# Substitutions in a nanobody against THEM4

Our target is the acyl-coenzyme A thioesterase THEM4, from unclassified Candidatus Omnitrophota.

Target sequence: MAELELADDKMCFGCGRENPAGLKLSFDLDREAGTLTTRWTPAKIHQGYREITHGGMLGLVLDELMGNLLWLTGRPAVTAEMTVRFLKPLRVGETVTCQARVERERGRVFWVRSKAVGSAGIVAEAEARCVHIKEKKE

Starting nanobody, numbered sequentially like the target: QVKLEESGGGLVQAGGSLRLSCAASGRTFSFASMGWFRQTPGKERELVAAIEVETGNTHYADSVKGRFTISRDNAKSTVYLQMNSLKPEDTAVYYCAAFSIKDMKEYWGPGTQVTVSS

Structure prediction before any mutation:
Amino acid sequence: MAELELADDKMCFGCGRENPAGLKLSFDLDREAGTLTTRWTPAKIHQGYREITHGGMLGLVLDELMGNLLWLTGRPAVTAEMTVRFLKPLRVGETVTCQARVERERGRVFWVRSKAVGSAGIVAEAEARCVHIKEKKE
Amino acid sequence: QVKLEESGGGLVQAGGSLRLSCAASGRTFSFASMGWFRQTPGKERELVAAIEVETGNTHYADSVKGRFTISRDNAKSTVYLQMNSLKPEDTAVYYCAAFSIKDMKEYWGPGTQVTVSS
Repeated sequence: MAELELADDKMCFGCGRENPAGLKLSFDLDREAGTLTTRWTPAKIHQGYREITHGGMLGLVLDELMGNLLWLTGRPAVTAEMTVRFLKPLRVGETVTCQARVERERGRVFWVRSKAVGSAGIVAEAEARCVHIKEKKE
Repeated sequence: QVKLEESGGGLVQAGGSLRLSCAASGRTFSFASMGWFRQTPGKERELVAAIEVETGNTHYADSVKGRFTISRDNAKSTVYLQMNSLKPEDTAVYYCAAFSIKDMKEYWGPGTQVTVSS
């Protein structure tokens, strides 16, 4: 495979500021704790069954968060594998707070874990195996 | 360390009211949400009411909508549950819970008994 290089053009569906259909997630990086946090409130358009957030949307938010943790800490990478466990339903209009942390790092591989906390406790957990990819400069 | 302590439980006649309080003490963290759960013997703990700290949005179990109201005093890290029009089926141990953003942990109080007589 030709060498892949990562570039941000502000059109990411998760956080891209110039994506008119995007979620426009913003992130709070705590460098001392090694965590990245985001908050997301699903709208009606993000539902699966009536008034229940589509699980895939929550999965997307967690993947975006874990990838951004790596990106913002100088570890550009792509997700090679992700597991999401859905523990409680997330309702439309219910704000979820999500936090991610790097669990392990070996060579070019990062294991990242995240959780999503809603009003009734932890609604989902995810873990991802991510692989370093060179960032494209300019 | 965070500690939660409930108060305000007790015995009440059907149709009556109680107000539960839950105070958080110790080293406080930014909580994502706080709420009340209840449990009867032999059953799983169930959500009664919850409040999202950042937005103030509230969530209620169907069985208590219109009768119970959750509220929060941010300055004192205290959450309240006003329980009106109580029914015998509301009899349970009521637990306060808080869900932390920073350490991604659930904190629970020891519980307070609420008994509603017919």

Every binding outcome here is computed from predicted structures, and nothing is measured.

## E52→Y and F99→Q

A note on E52→Y with F99→Q: predicted binding goes down sharply. In the starting binder, our first parent, E52 in CDR2 hydrogen-bonds to the target's T95, while F99 in CDR3 lies against the target's V117, A120 and G121. The mutant trades a carboxylate for a bulky ring and a hydrophobic ring for an amide, and it cannot be placed reliably. Either substitution could be responsible, and we keep neither.

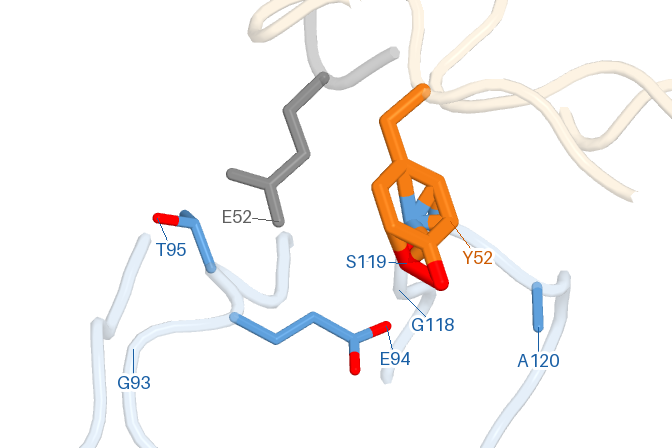
E52→Y near target T95 and S119, with the old side chain gray, the new one orange and the target's residues blue. The close-ups each come from a single predicted structure, whose polar contacts are dashed; the discussion ignores those that don't recur across predictions.

## S33→R and E52→L

The way I see it, S33→R with E52→L is a large loss for predicted binding. The parent's S33, in CDR1, hydrogen-bonds to the backbone of target G118 and S119. Arginine may be too long for that space, and leucine cannot make glutamate's hydrogen bond to target T95. No convincing complex emerges to tell these explanations apart, and the parent stands.

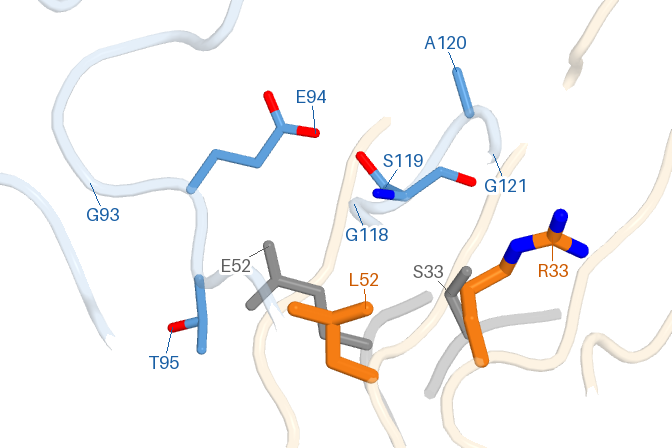
S33→R and E52→L near target T95, G118 and S119.

## S33→A

The S33→A substitution boosts predicted affinity for the target. Alanine gives up serine's hydrogen bonds and simply rests against target S119. Meanwhile, the binder's A32 gains contact with target V117, and its E106 with target G121 and I122. My inference is that a small nonpolar side chain lets this target loop settle more closely against the binder. This mutant becomes the parent.

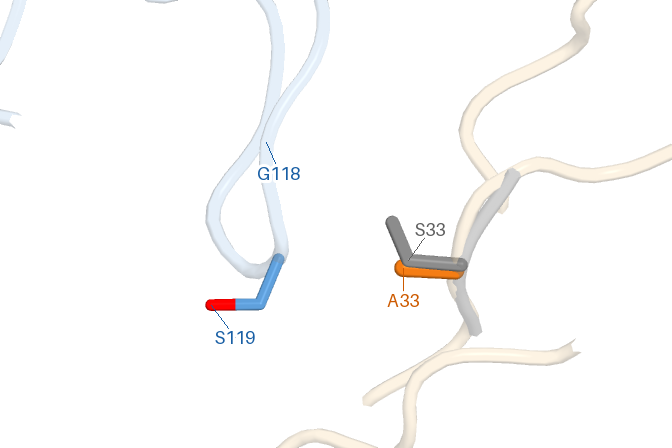
S33→A beside target G118 and S119.

## K105→M and E106→L

Given K105→M and E106→L in CDR3, we would expect greatly diminished binding. The parent's K105 only grazes target I122, but E106 forms a salt bridge with target K88, lies against G121 and I122, and hydrogen-bonds to the I122 backbone. Leucine can make neither polar interaction, and the mutant has no dependable placement. I suspect the lost glutamate, though the pair cannot establish that. We drop both.

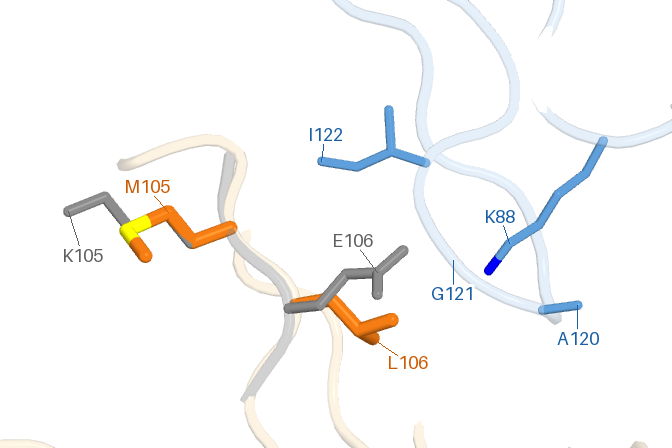
K105→M and E106→L, laid onto the parent's pose, near target K88, G121 and I122.

## E52→I

Next is the binder carrying E52→I, which falls far short of the parent in predicted binding. Glutamate touches target T95 and hydrogen-bonds to its backbone; with isoleucine, the binding arrangement becomes uncertain. This time position 52 changes alone, which suggests that this stretch of target backbone needs a polar partner. E52 stays.

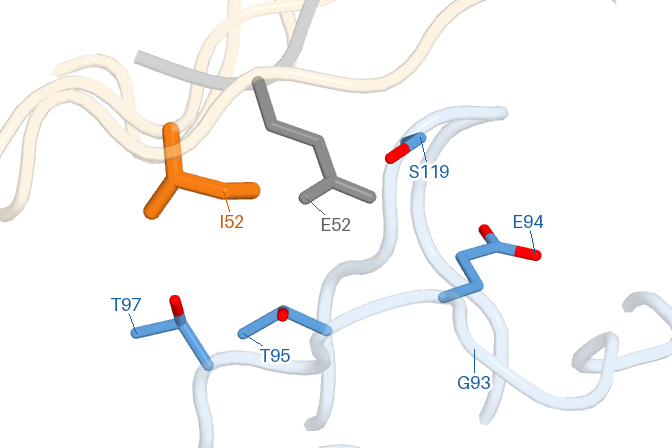
E52→I near target E94, T95 and T97.

## A32→H

A note on A32→H in CDR1: predicted binding goes up. Alanine contacts only target V117. Histidine spreads across target T95, V96, T97, V117 and G118, hydrogen-bonding to T97 and to the backbone of T95 and V117. The binder's H59 also gains a hydrogen bond to target S119.

A flat ring that can both donate and accept hydrogen bonds seems well suited to this mix of valines, threonines and accessible backbone. We carry H32 forward alongside A33.

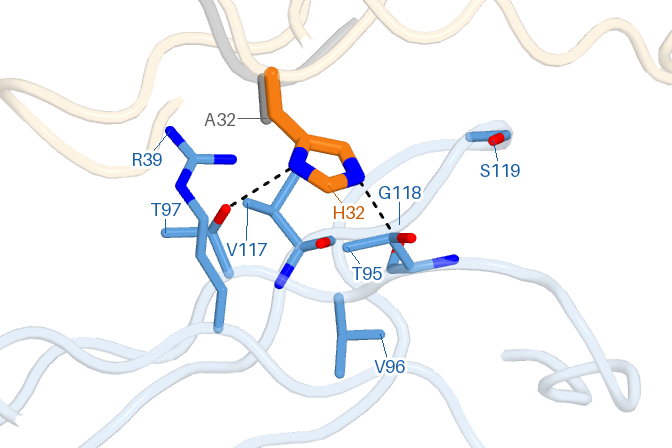
A32→H among target T95, V96, T97, V117 and G118.

## F99→A and M104→G

As I read it, F99→A with M104→G is a heavy loss for predicted binding. In the parent's CDR3, F99 covers target V117 and S119 through G121, while M104 covers target Q99 and K115 through V117. The mutant finds no clear position on the target, plausibly because so much hydrophobic surface is gone. We cannot divide the blame, and we retain both original residues.

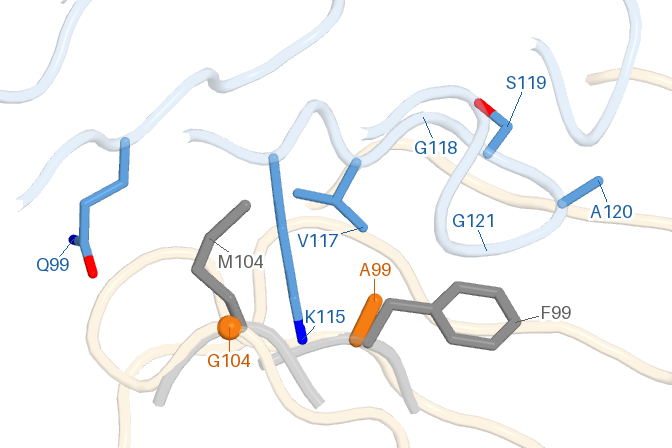
F99→A and M104→G, laid onto the parent's pose, near target Q99, K115, V117 and A120.

## I101→L

The I101→L substitution in CDR3 severely compromises predicted affinity. Both isomers lean on target T97, but the mutant lacks the backbone hydrogen bond between this position and target Q99. Moving the side chain's branch point may shift the binder's backbone, although the contacts hardly explain so large a drop. The parent is unchanged.

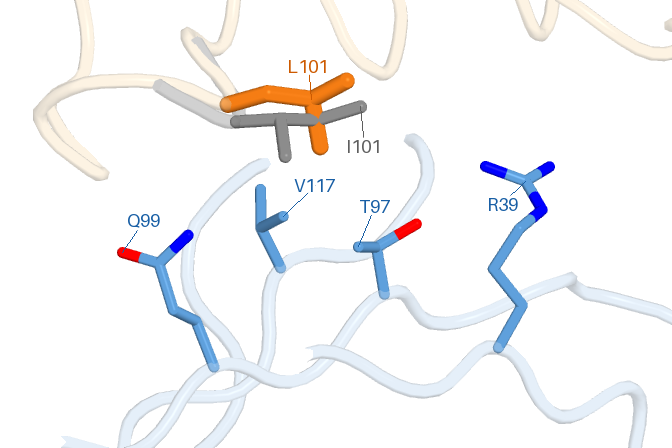
I101→L near target R39, T97 and Q99.

## A50→Y and F99→D

Given A50→Y and F99→D, the model would expect much weaker binding. The parent's small A50, in CDR2, sits against target S119, where tyrosine may not fit. Aspartate puts a charge where the binder's phenyl ring meets target V117 and A120. Either could explain why no trustworthy complex is predicted, and neither goes forward.

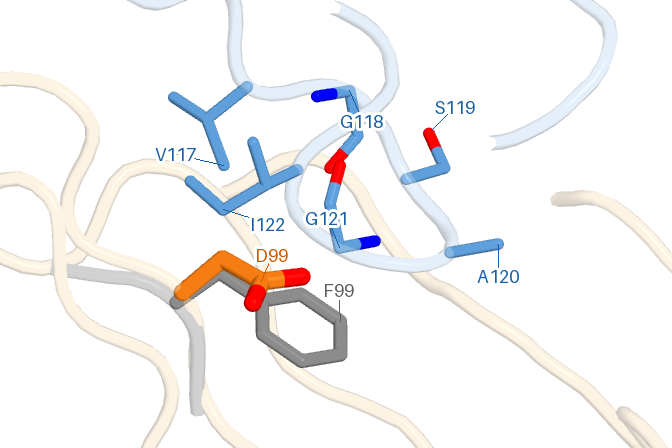
F99→D, laid onto the parent's pose, near target V117, A120 and G121.

## A50→G

Now take the binder carrying A50→G, which underperforms the parent in predicted binding. Alanine touches target S119, whereas glycine holds no consistent contact with the target. Even a methyl group seems to matter here, by filling space or by limiting backbone flexibility. We keep A50.

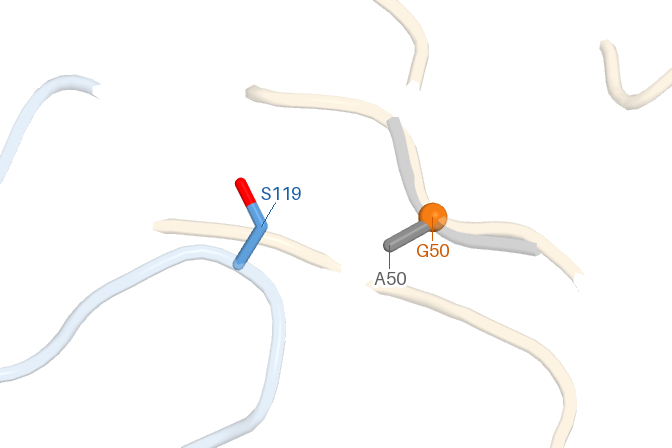
A50→G beside target S119.

## F99→Y

A note on F99→Y: predicted binding goes down steeply. Tyrosine covers the same target residues as phenylalanine, V117 and S119 through G121, but the binder's E106 loses its packing against target I122. Accommodating the extra hydroxyl may disturb the fit of CDR3, though that is a modest change for such a drop. F99 remains.

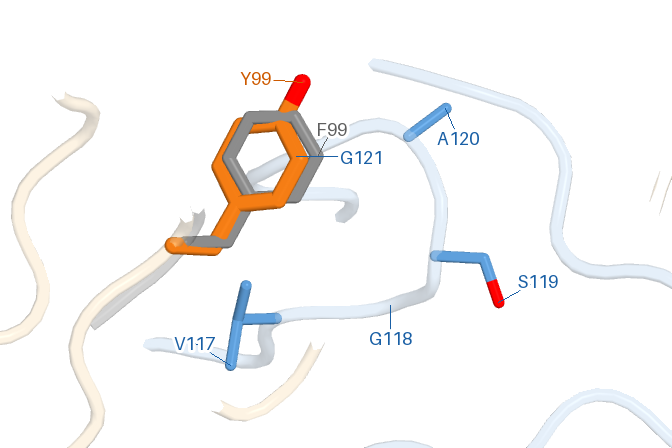
F99→Y against target V117, S119, A120 and G121.

## H59→R and I101→E

The way I see it, H59→R with I101→E is a gain for predicted binding. In CDR2, histidine touches target E94 and S119 and hydrogen-bonds to the latter. Arginine keeps that bond and adds a salt bridge to E94, although it also lies against the target's like-charged R91.

In CDR3, glutamate preserves isoleucine's contact with target T97 and the backbone hydrogen bond to target Q99. It adds a hydrogen bond to T97 and a salt bridge to target R39. Better charge pairing probably helps, but neither substitution can claim the credit alone. Both enter the parent.

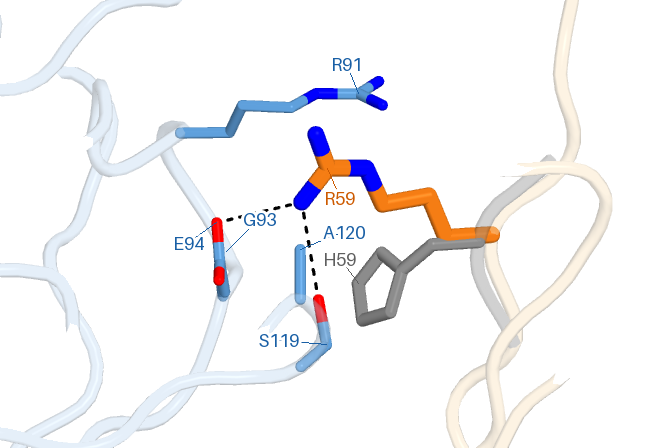
H59→R near target R91, E94 and S119.

## A50→R and E106→Q

Together, A50→R and E106→Q badly compromise predicted affinity. Arginine puts a long, charged side chain where alanine fits against target S119. Glutamine resembles glutamate in shape but cannot form its salt bridge with target K88. The mutant's placement is unreliable, so crowding and lost charge both remain possible causes. We discard the pair.

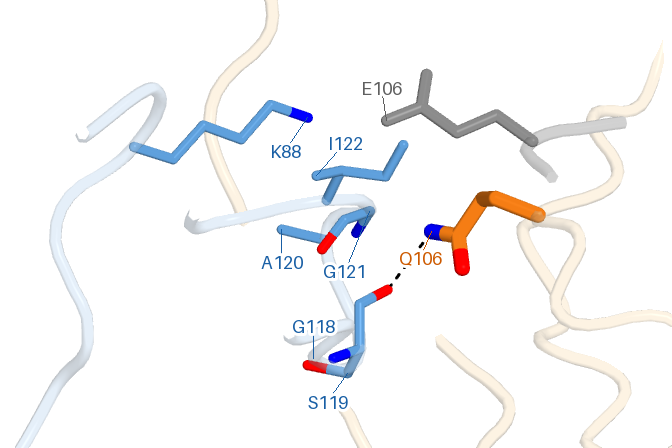
E106→Q near target K88, G121 and I122.

## E54→W

Given E54→W in CDR2, we would expect essentially unaltered binding. Glutamate only brushes target R39, and tryptophan rests against it. Aromatic rings can pair favorably with arginine, but this added contact brings no evident benefit, perhaps because it lies at the rim of the interface. We stay with E54.

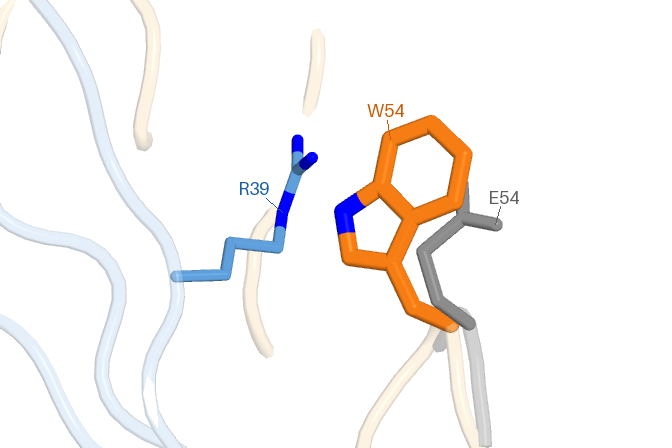
E54→W beside target R39.

## F99→Y, revisited

We return to F99→Y, now alongside R59 and E101, and this mutant trails its parent in predicted binding. The ring keeps its contacts, and tyrosine adds a hydrogen bond to the backbone of target A120. The binder's L47 also reaches A120, but its E106 loses contact with target G121. Both tyrosine mutants thus loosen E106's packing, which may outweigh any new contacts. Again we keep F99.

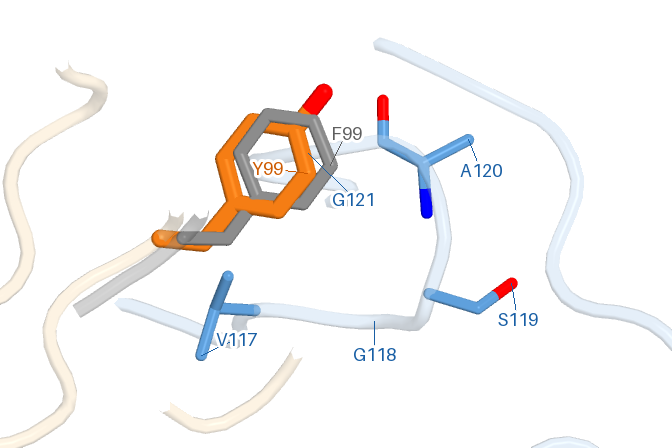
F99→Y near target V117 and the G118 to G121 stretch.

## S100→P

A note on S100→P in CDR3: predicted binding goes down. Serine scarcely reaches target V117, and proline makes no lasting target contact. Next door, however, the binder's E101 loses its hydrogen bond to target T97 and its backbone hydrogen bond to target Q99. Proline's rigid ring probably reshapes the loop, and a new contact between binder L47 and target A120 does not appear to compensate. S100 stays.

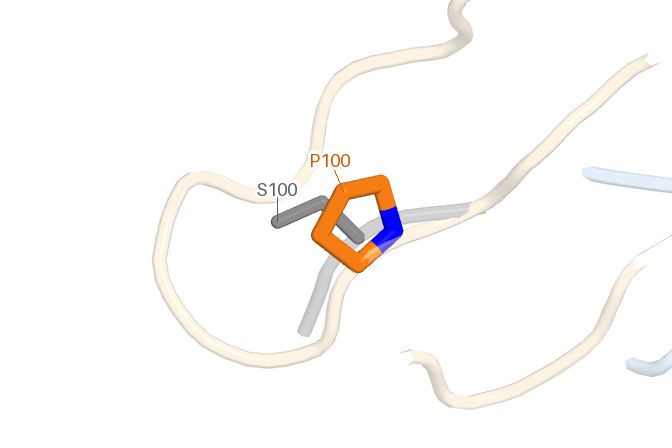
S100→P, with no target residue close enough to be drawn.

## What this target wants from a binder

The best design overall carries A32→H, S33→A, H59→R and I101→E. It is predicted to bind far better than the starting nanobody, with a confidently modelled interface.

Final sequence: QVKLEESGGGLVQAGGSLRLSCAASGRTFSFHAMGWFRQTPGKERELVAAIEVETGNTRYADSVKGRFTISRDNAKSTVYLQMNSLKPEDTAVYYCAAFSEKDMKEYWGPGTQVTVSS

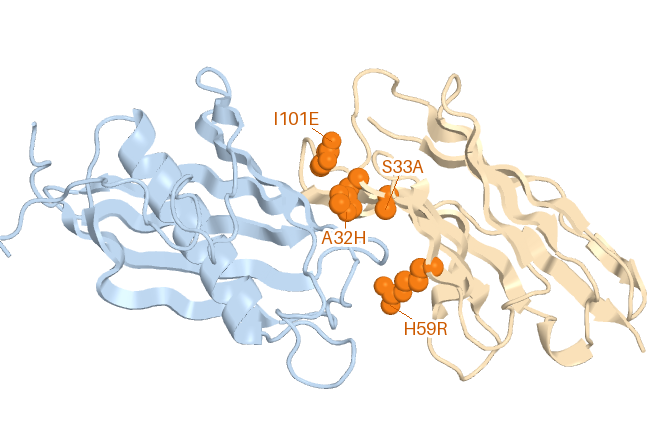
The whole final complex, with the target pale blue, the binder pale orange and the side chains that differ from the start as orange spheres.

The predictions favor a close fit around the target's V117 to I122 segment. On the binder, that means small alanines at 33 and 50 against target S119, framework F37 against target A120, and phenylalanine at 99 across the loop. The binder's M104 covers the adjoining strands, while histidine at 32 combines packing with hydrogen bonds to target T95, T97 and V117.

Around that center, they favor polar partners: binder E52 for the target's T95 backbone, and binder R59, E101 and E106 for target E94, R39 and K88, respectively. Support for those salt bridges comes only from paired substitutions.

They disfavor a hydrophobic replacement for the binder's E52, glycine at 50, proline at 100, and even the conservative-looking tyrosine at 99 or leucine at 101. Bulky residues at 33 or 50, a lost ring at 99 and a neutral residue at 106 also look risky, though each appears only in combination. Position 54 tolerates tryptophan, with no predicted gain in binding.